# Shaping a minibinder against S-adenosylmethionine decarboxylase

Look first at a glutamine on one of the target's strands, which offers hydrogen bonds through both its side chain and its backbone. Beside it lie hydrophobic residues and a helix with charged neighbours. This is our site on S-adenosylmethionine decarboxylase proenzyme from the Parcubacteria group.

Here is the target: MAAKKTRIYGLHLMIDGYDADKEKLADVSLIYKTLLEMPALINMQHVGFPHIIQFKEAEIAGLSGFIFIVESHISIHTYSNKGFISMDAYSCKTFDPDILIKHIKETFGVQTMETNTVVRGKRFPINFRDPADKHFDSETNKRGNR

And here is our starting binder, 65 residues in three helices: DPEVKEIDKEFKEVYAEINEEDSRAYEIAFRILYLLAKEKNITEADKKKMRKLLKQLREQVKASN

Co-folded model of the target and the binder:
Amino acid sequence: MAAKKTRIYGLHLMIDGYDADKEKLADVSLIYKTLLEMPALINMQHVGFPHIIQFKEAEIAGLSGFIFIVESHISIHTYSNKGFISMDAYSCKTFDPDILIKHIKETFGVQTMETNTVVRGKRFPINFRDPADKHFDSETNKRGNR
Amino acid sequence: DPEVKEIDKEFKEVYAEINEEDSRAYEIAFRILYLLAKEKNITEADKKKMRKLLKQLREQVKASN
């Protein structure tokens, strides 16, 4: 058949933060609020509410939180006694990673950060003849619906 | 608000005692967290509800120990 058009499926931001504020990393209320508010910062809408659990292993205490968004998810993991935070934001809509990077740095007092932004699904299939695929191709939607 | 700050402190003490697999305790905890996240929009009814939920959480955590 004729060449199939593809598009990038989504964007995945990964943050690993070091030497962060230990009291903030242990603050379950702060983590919950952060998960609930971050989708709106990148013009996305959360689905449901944050789910946060704790882990206790001998000398290691951690919090793991997660929230669905319409476009995928955001997650946060903290190990307060290590000053460490790990964060994922994955979305099939584009967003400005710097907004979330700044927010995490400021909210948790992160001194040193590693950040990676990865394009996912580089060959996500689009079929312009299939109406169900139109929301993945803004150019096709513009042409098809003008 | 001093009352919300007190509720938050008491909640965190109980939250730290939740057994990792106690789904019922987490369900109660998430309801308290939702109300606390309203911050300046927390009503007197919300405070009353949080106190009831906090008592329920304490009972659930105690029963799981």
């Amino acid at each position: 058949m004729a060449a199939k058009k593809t598009r990038i499926y989504g964007l995945h931001l990964m943050i690993d933060g070091y030497d962060a504020d230990k009291e903030k990393l242990a603050d379950v209320s702060l983590i919950y609020k952060t998960l609930l508010e971050m989708p709106a910062l990148i013009n996305m809408q959360h689905v449901g509410f944050p789910h946060i659990i704790q882990f206790k292993e001998a000398e290691i205490a951690g919090l793991s939180g997660f929230i669905f968004i319409v476009e995928s998810h955001i997650s946060i993991h903290t190990y307060s006694n290590k000053g460490f935070i790990s964060m994922d934001a994955y979305s099939c809509k584009t967003f400005d990673p710097d907004i979330l990077i700044k927010h995490i740095k400021e909210t948790f007092g992160v001194q040193t950060m590693e950040t990676n932004t990865v394009v996912r699904g580089k060959r996500f299939p689009i079929n312009f003849r299939d109406p169900a695929d139109k929301h993945f191709d803004s150019e096709t939607n513009k042409r098809g619906n003008r | 608000d001093p009352e919300v700050k007190e509720i938050d402190k008491e909640f965190k003490e109980v939250y730290a005692e939740i057994n990792e697999e106690d789904s019922r305790a987490y369900e109660i905890a998430f309801r308290i967290l939702y109300l606390l996240a309203k911050e300046k929009n927390i009503t007197e009814a919300d405070k009353k509800k949080m106190r009831k939920l906090l008592k329920q959480l304490r009972e659930q955590v105690k029963a799981s120990n």

Every structure and outcome we discuss is a computed prediction, with no binding measurement behind it.

At the outset, the binder's first helix meets target D27, V28, S29 and that glutamine, Q54. The following loop runs beside the target strand, and the second helix spans the strand and the target helix. We make each substitution in the working design, the best so far, and judge it against that design.

## 1. F11L

We begin with F11L in the binder's first helix, which is expected to enhance affinity. The phenylalanine only grazes target V28 and S29, and the leucine only grazes S29. Next door, binder K12 now rests against target D27, so the smaller side chain may let its neighbour settle. L11 enters the working design.

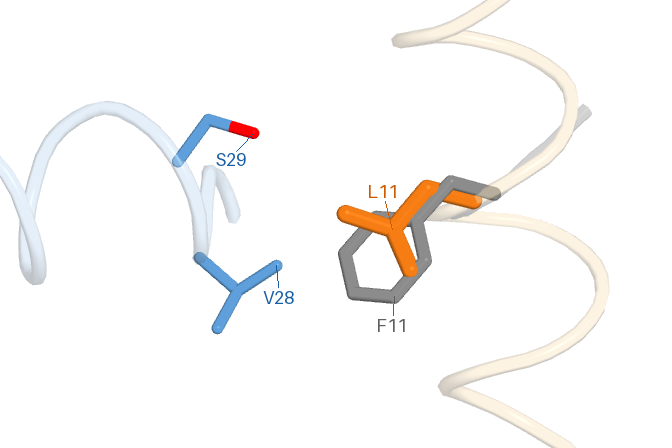
F11L beside target V28 and S29, with the old side chain in gray, the new one in orange and target residues in blue. These views use one predicted model apiece and draw its polar contacts as dashes; the text counts only contacts that most of the models share.

## 2. K49E

K49E, in the binder's third helix, leaves predicted affinity about the same. Neither lysine nor glutamate keeps any lasting contact with the target, which probably explains why even a charge reversal passes unnoticed. We keep K49.

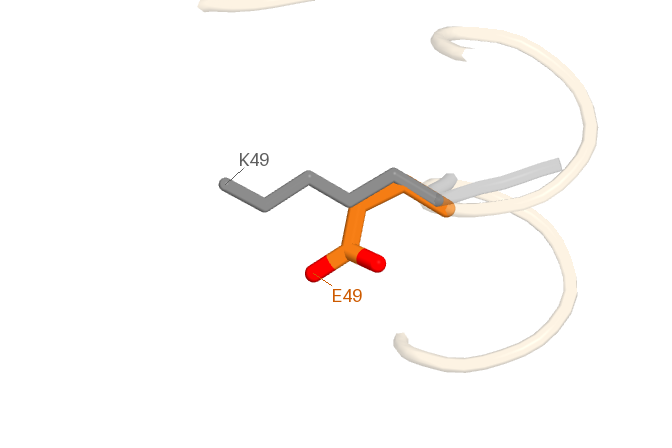
K49E, with no target residue near enough to draw.

## 3. K12L and E20V

Now we pair K12L in the first helix with E20V in the following loop, and expected affinity falls sharply. Binder K12 forms a salt bridge with target D27, while E20 lies against target Q54 and F55 and hydrogen-bonds to the backbone of K56. Hydrophobic replacements cannot make those polar bonds, and the binder can no longer be placed reliably. We cannot divide the blame, and we keep neither substitution.

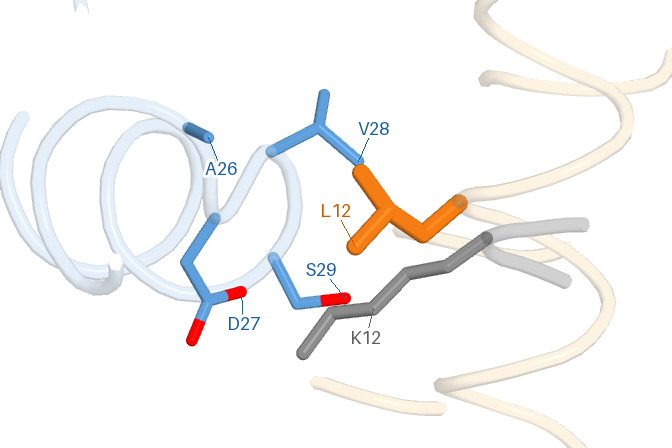
K12L near target A26, D27, V28 and S29.

## 4. R31Q

With R31Q, affinity is expected to hold steady. The binder's second helix supplies much of the interface, but at this position neither the arginine nor the neutral glutamine consistently engages the target. R31 stays.

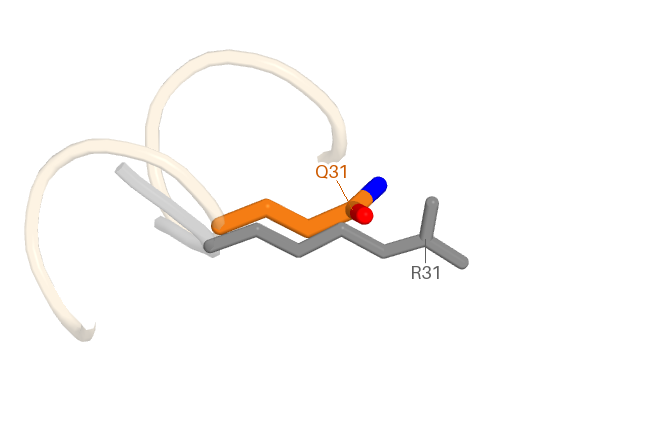
R31Q, with no target residue within drawing distance.

## 5. I18F and E20V

Two loop substitutions together, I18F and E20V, are expected to reduce affinity. The backbone of binder I18 hydrogen-bonds to target Q54, whereas F18 finds no stable partner. V20 merely brushes target Q54 and F55, and lacks the glutamate's bond to the K56 backbone. Binder Y26 gains packing against target I52, apparently too little to compensate. Either substitution could be responsible, and both are dropped.

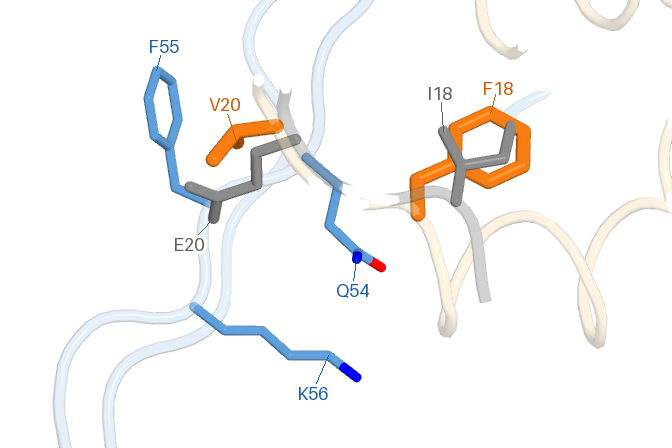
I18F and E20V alongside target Q54, F55 and K56.

## 6. Y26R and F30L

On the second helix, combining Y26R with F30L lowers predicted affinity. Arginine keeps the tyrosine's packing against target I53 but loses its hydrogen bond to the Q54 backbone. Leucine touches target Y32 instead of covering H51 and I52 as the phenylalanine does. Binder Y15 also loses its bond to the target I52 backbone. The hold on the strand seems to loosen, and we set the pair aside.

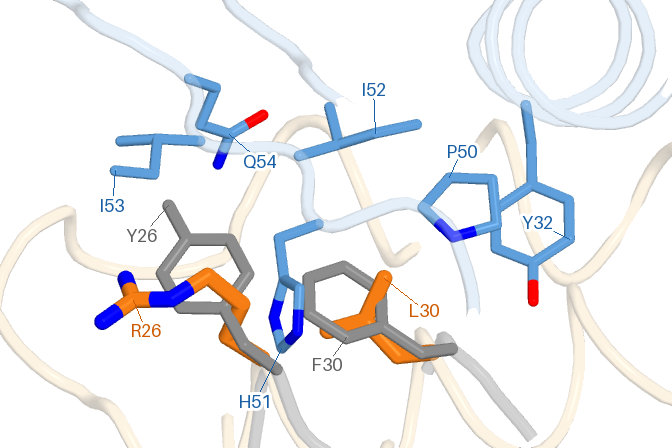
Y26R and F30L with target Y32 and the stretch from P50 to Q54.

## 7. D8Q

D8Q, in the first helix, is expected to reduce affinity greatly. The aspartate hydrogen-bonds to target S29; with glutamine, no dependable arrangement of the complex emerges. Glutamine can make hydrogen bonds too, so aspartate's shorter reach or negative charge may be what counts. We retain D8.

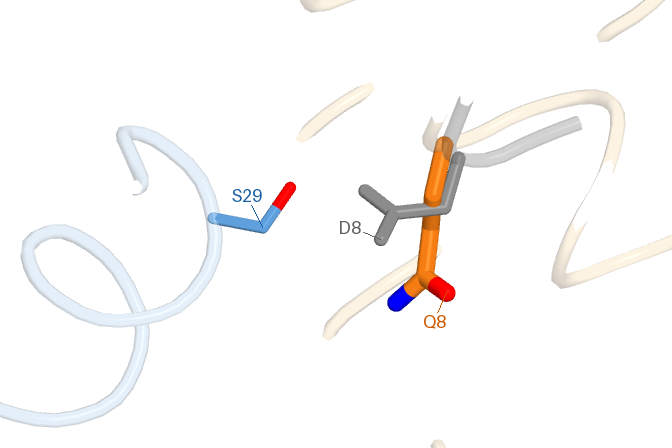
D8Q next to target S29.

## 8. Y26R

What about Y26R alone? It is expected to enhance affinity. The contacts do not explain why: the tyrosine's packing on target I53 and bond to the Q54 backbone give way to glancing contact with H51, I52 and I53, and binder K12 stops packing against target D27.

We carry R26 forward. This also points to F30L as the liability in design 6, at least alongside arginine.

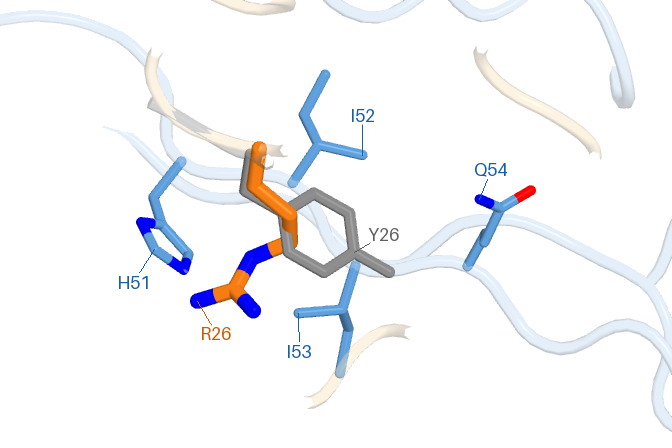
Y26R facing target H51, I52, I53 and Q54.

## 9. Y15F

Removing a hydroxyl from the first helix with Y15F reduces expected affinity. The ring still sits against target V28 and Q54, but the hydrogen bond from this residue's own backbone to Q54 disappears. Phenylalanine has the same backbone, so the hydroxyl may act indirectly, by positioning the residue. Y15 remains.

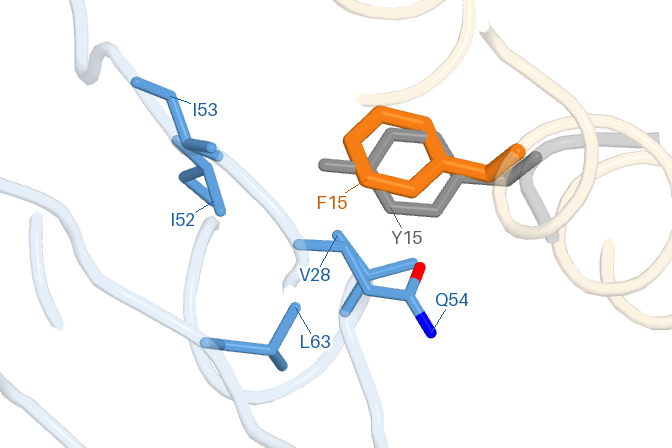
Y15F among target V28, I52, I53, Q54 and L63.

## 10. L11F and I42A

Here L11F restores the original phenylalanine while I42A trims the loop after the second helix, and together they are expected to enhance affinity. L11 by now has no persistent target contact, and F11 only skims V28 and S29. Position 42 stays off the interface with either side chain.

The notable changes lie elsewhere. Binder R26 gains hydrogen bonds to target H51 and the I52 backbone, while binder F30 loses contact with target Y32. A small shift may seat the arginine better, though we cannot credit either substitution alone. Both enter the working design.

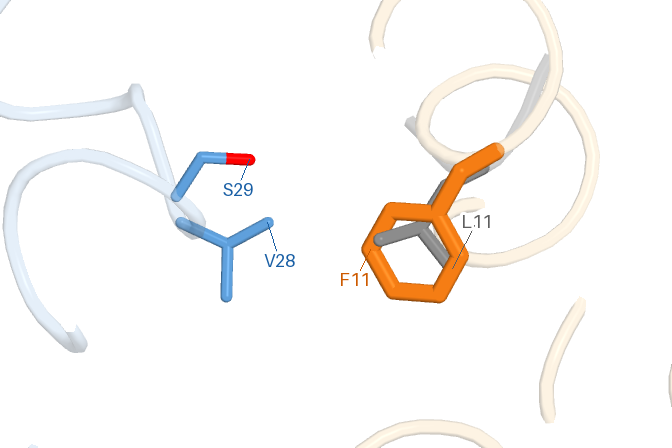
L11F near target V28 and S29.

## 11. K12A

Predicted affinity drops steeply with K12A. Alanine has neither the length nor the charge to preserve this first-helix salt bridge to target D27, and the binder's placement becomes uncertain. Losing the lysine may therefore have been enough to explain design 3. We keep K12.

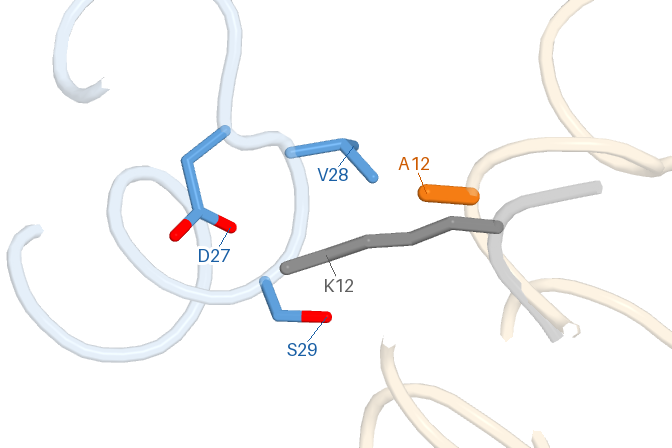
K12A opposite target D27, V28 and S29.

## 12. Y15R

Y15R is expected to reduce affinity by a wide margin. The tyrosine lies against target V28 and Q54, with its backbone bonded to Q54, whereas the arginine design has no trustworthy docking position. A flexible, charged side chain is presumably a poor substitute for a ring on this partly hydrophobic surface. The tyrosine stays.

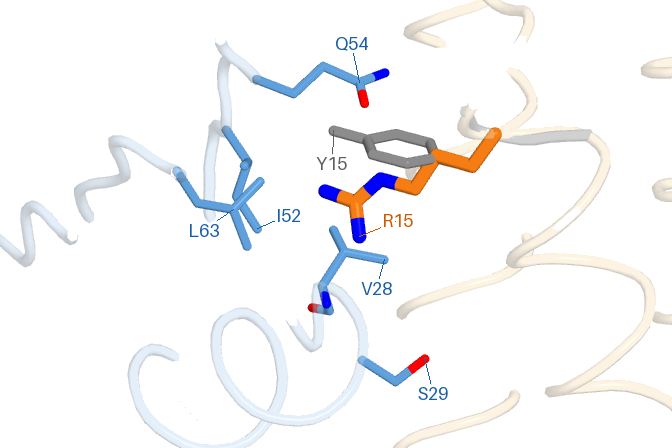
Y15R laid onto the earlier design's pose, with target V28, S29, I52, Q54 and L63.

## 13. E39A

E39A, in the loop after the second helix, makes no appreciable difference to expected affinity. The glutamate's packing and salt bridge with target K33 vanish, while binder A37 gains contact with target Y32. That may compensate, or the bridge may be worth little to begin with. Notice that salt bridges need not count equally. With nothing gained, we keep E39.

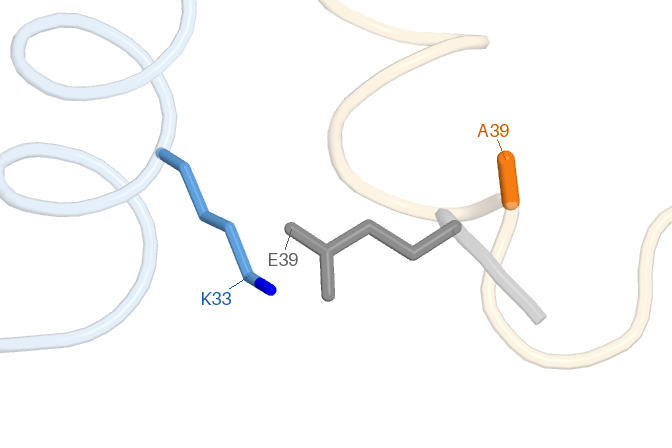
E39A beside target K33.

## 14. R26S

A large reduction in affinity is predicted for R26S. Arginine reaches from the second helix to hydrogen-bond with target H51 and the I52 backbone, a gap that serine appears too short to cross. Farther along, binder Y34 loses contact with target L36, and binder A37 with target K33, suggesting a shift of the helix. R26 is retained.

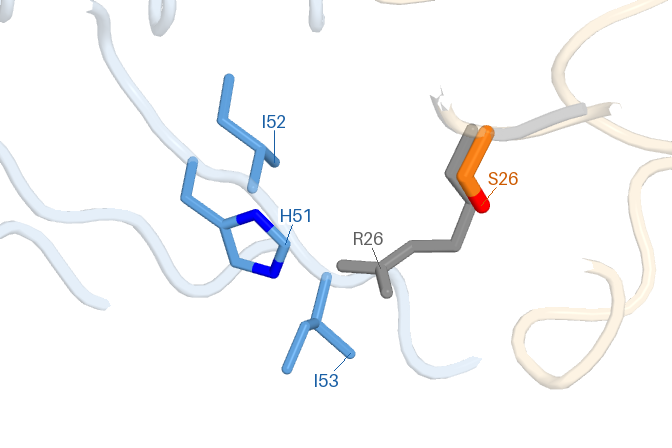
R26S across from target H51, I52 and I53.

## 15. A37Y

Enlarging a second-helix residue with A37Y is expected to reduce affinity severely. Alanine rests against target K33, and tyrosine extends that contact to S29 and Y32. Binder K12 also gains packing on target D27. But binder R26 loses its bonds to target H51 and I52, and binder E20 its bond to the target Q54 backbone. The bulky ring plausibly levers the binder away from the strand, so A37 stays.

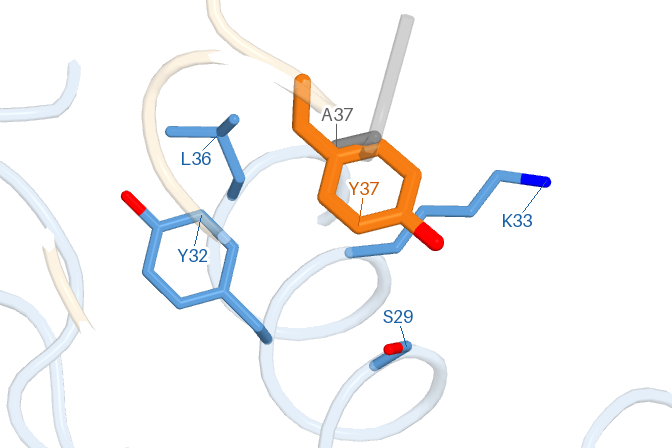
A37Y against target S29, Y32, K33 and L36.

## 16. D8Y

Back on the first helix, D8Y brings a heavy loss of predicted affinity. In place of aspartate's hydrogen bond to target S29, tyrosine lies against D27 and S29 and bonds to D27 and the S29 backbone. Meanwhile, binder K12 loses its salt bridge to D27. The new contacts seem to displace a more valuable one, and we keep D8.

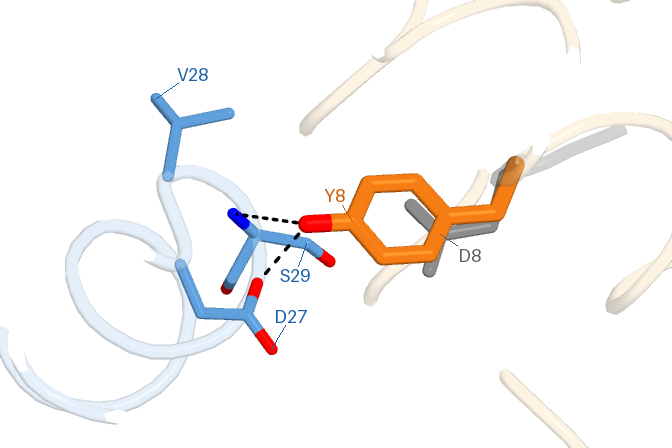
D8Y with target D27, V28 and S29.

## 17. K12N

K12N is expected to reduce affinity substantially. Asparagine touches target D27 and hydrogen-bonds to it and to the V28 backbone, but cannot form lysine's salt bridge. Binder F11 and A37 gain packing on target V28 and Y32, respectively, yet binder R26 loses its strand bonds and Y34 leaves target Y32. Taken with the alanine and leucine designs, this suggests that lysine's charge and reach matter. K12 remains.

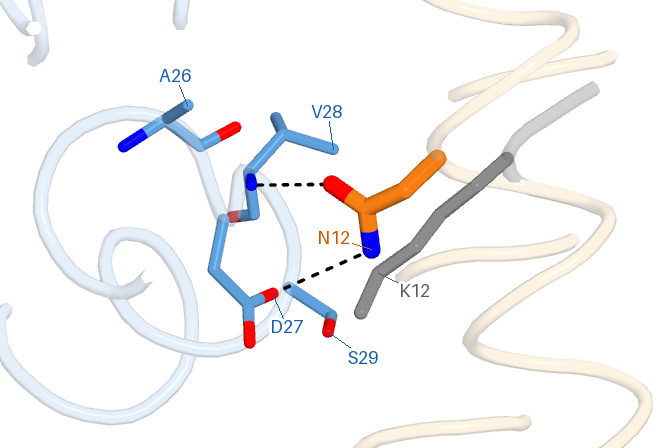
K12N beside target A26, D27, V28 and S29.

## 18. F11Y and E39N

Pairing F11Y in the first helix with the loop substitution E39N cuts expected affinity sharply. Beforehand, binder F11 lightly touches target V28 and S29, and E39 bridges to target K33; afterwards, the complex is too uncertain to read. The tolerance of E39A casts suspicion on the new hydroxyl at position 11, but asparagine is not alanine, so the cause stays open. We adopt neither.

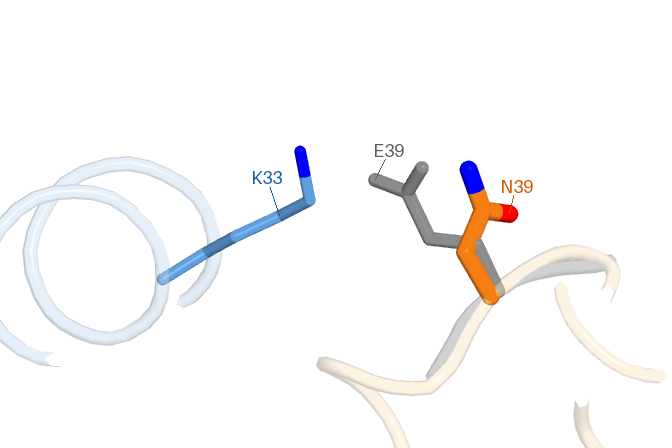
E39N laid onto the earlier design's pose, near target K33.

## 19. E17L

E17L, at the end of the first helix, is expected to leave affinity essentially unchanged. Both side chains only graze target K56, so the glutamate's charge probably contributes little. The working design stands.

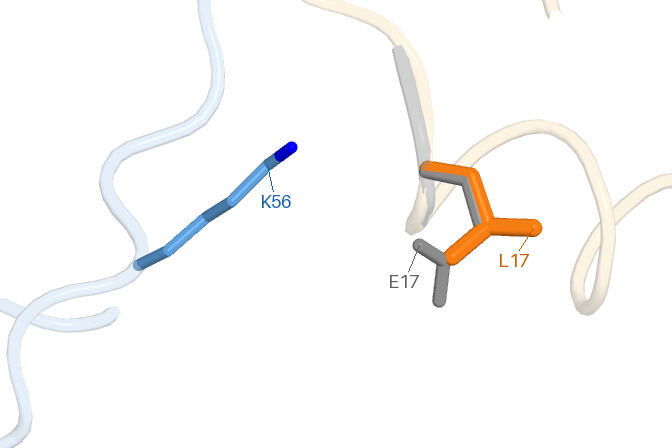
E17L close to target K56.

## What this target wants

Our best design overall is design 10, with predicted affinity far above the start and a confidently modelled interface. Because position 11 returns to phenylalanine, its only net substitutions are Y26R and I42A.

Here is its sequence: DPEVKEIDKEFKEVYAEINEEDSRAREIAFRILYLLAKEKNATEADKKKMRKLLKQLREQVKASN

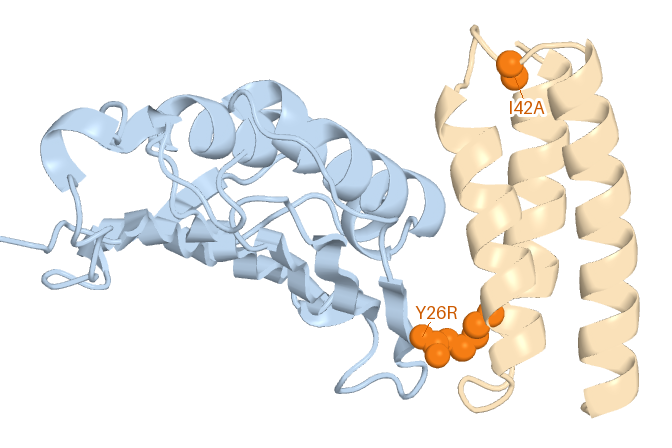
The final complex, with the target in pale blue, the binder in pale orange and side chains that differ from the start as orange spheres.

On the binder's first helix, the predictions favor aspartate at 8 for target S29, lysine at 12 for target D27, and tyrosine at 15, hydroxyl included, against target V28 and Q54.

Along the target strand, they favor hydrogen bonds. The binder's backbone at 16 and 18 meets target K56, its glutamate at 20 meets Q54, and a long arginine at 26 reaches H51 and the I52 backbone. Beside these, phenylalanine at 30 is preferred to leucine for covering target H51 and I52. Binder L33 and Y34 lie against the target helix, though neither is varied here, and position 37 fares much better with alanine than with tyrosine. Binder positions 17, 31, 39 and 49 tolerate the single substitutions we have seen.

The predictions argue against neutralizing K12, replacing D8 or Y15, shortening R26, crowding position 37, or combining I18F with E20V. Above all, they favor preserving the salt bridge to target D27 and the hydrogen bonds to the strand over adding contacts at their expense.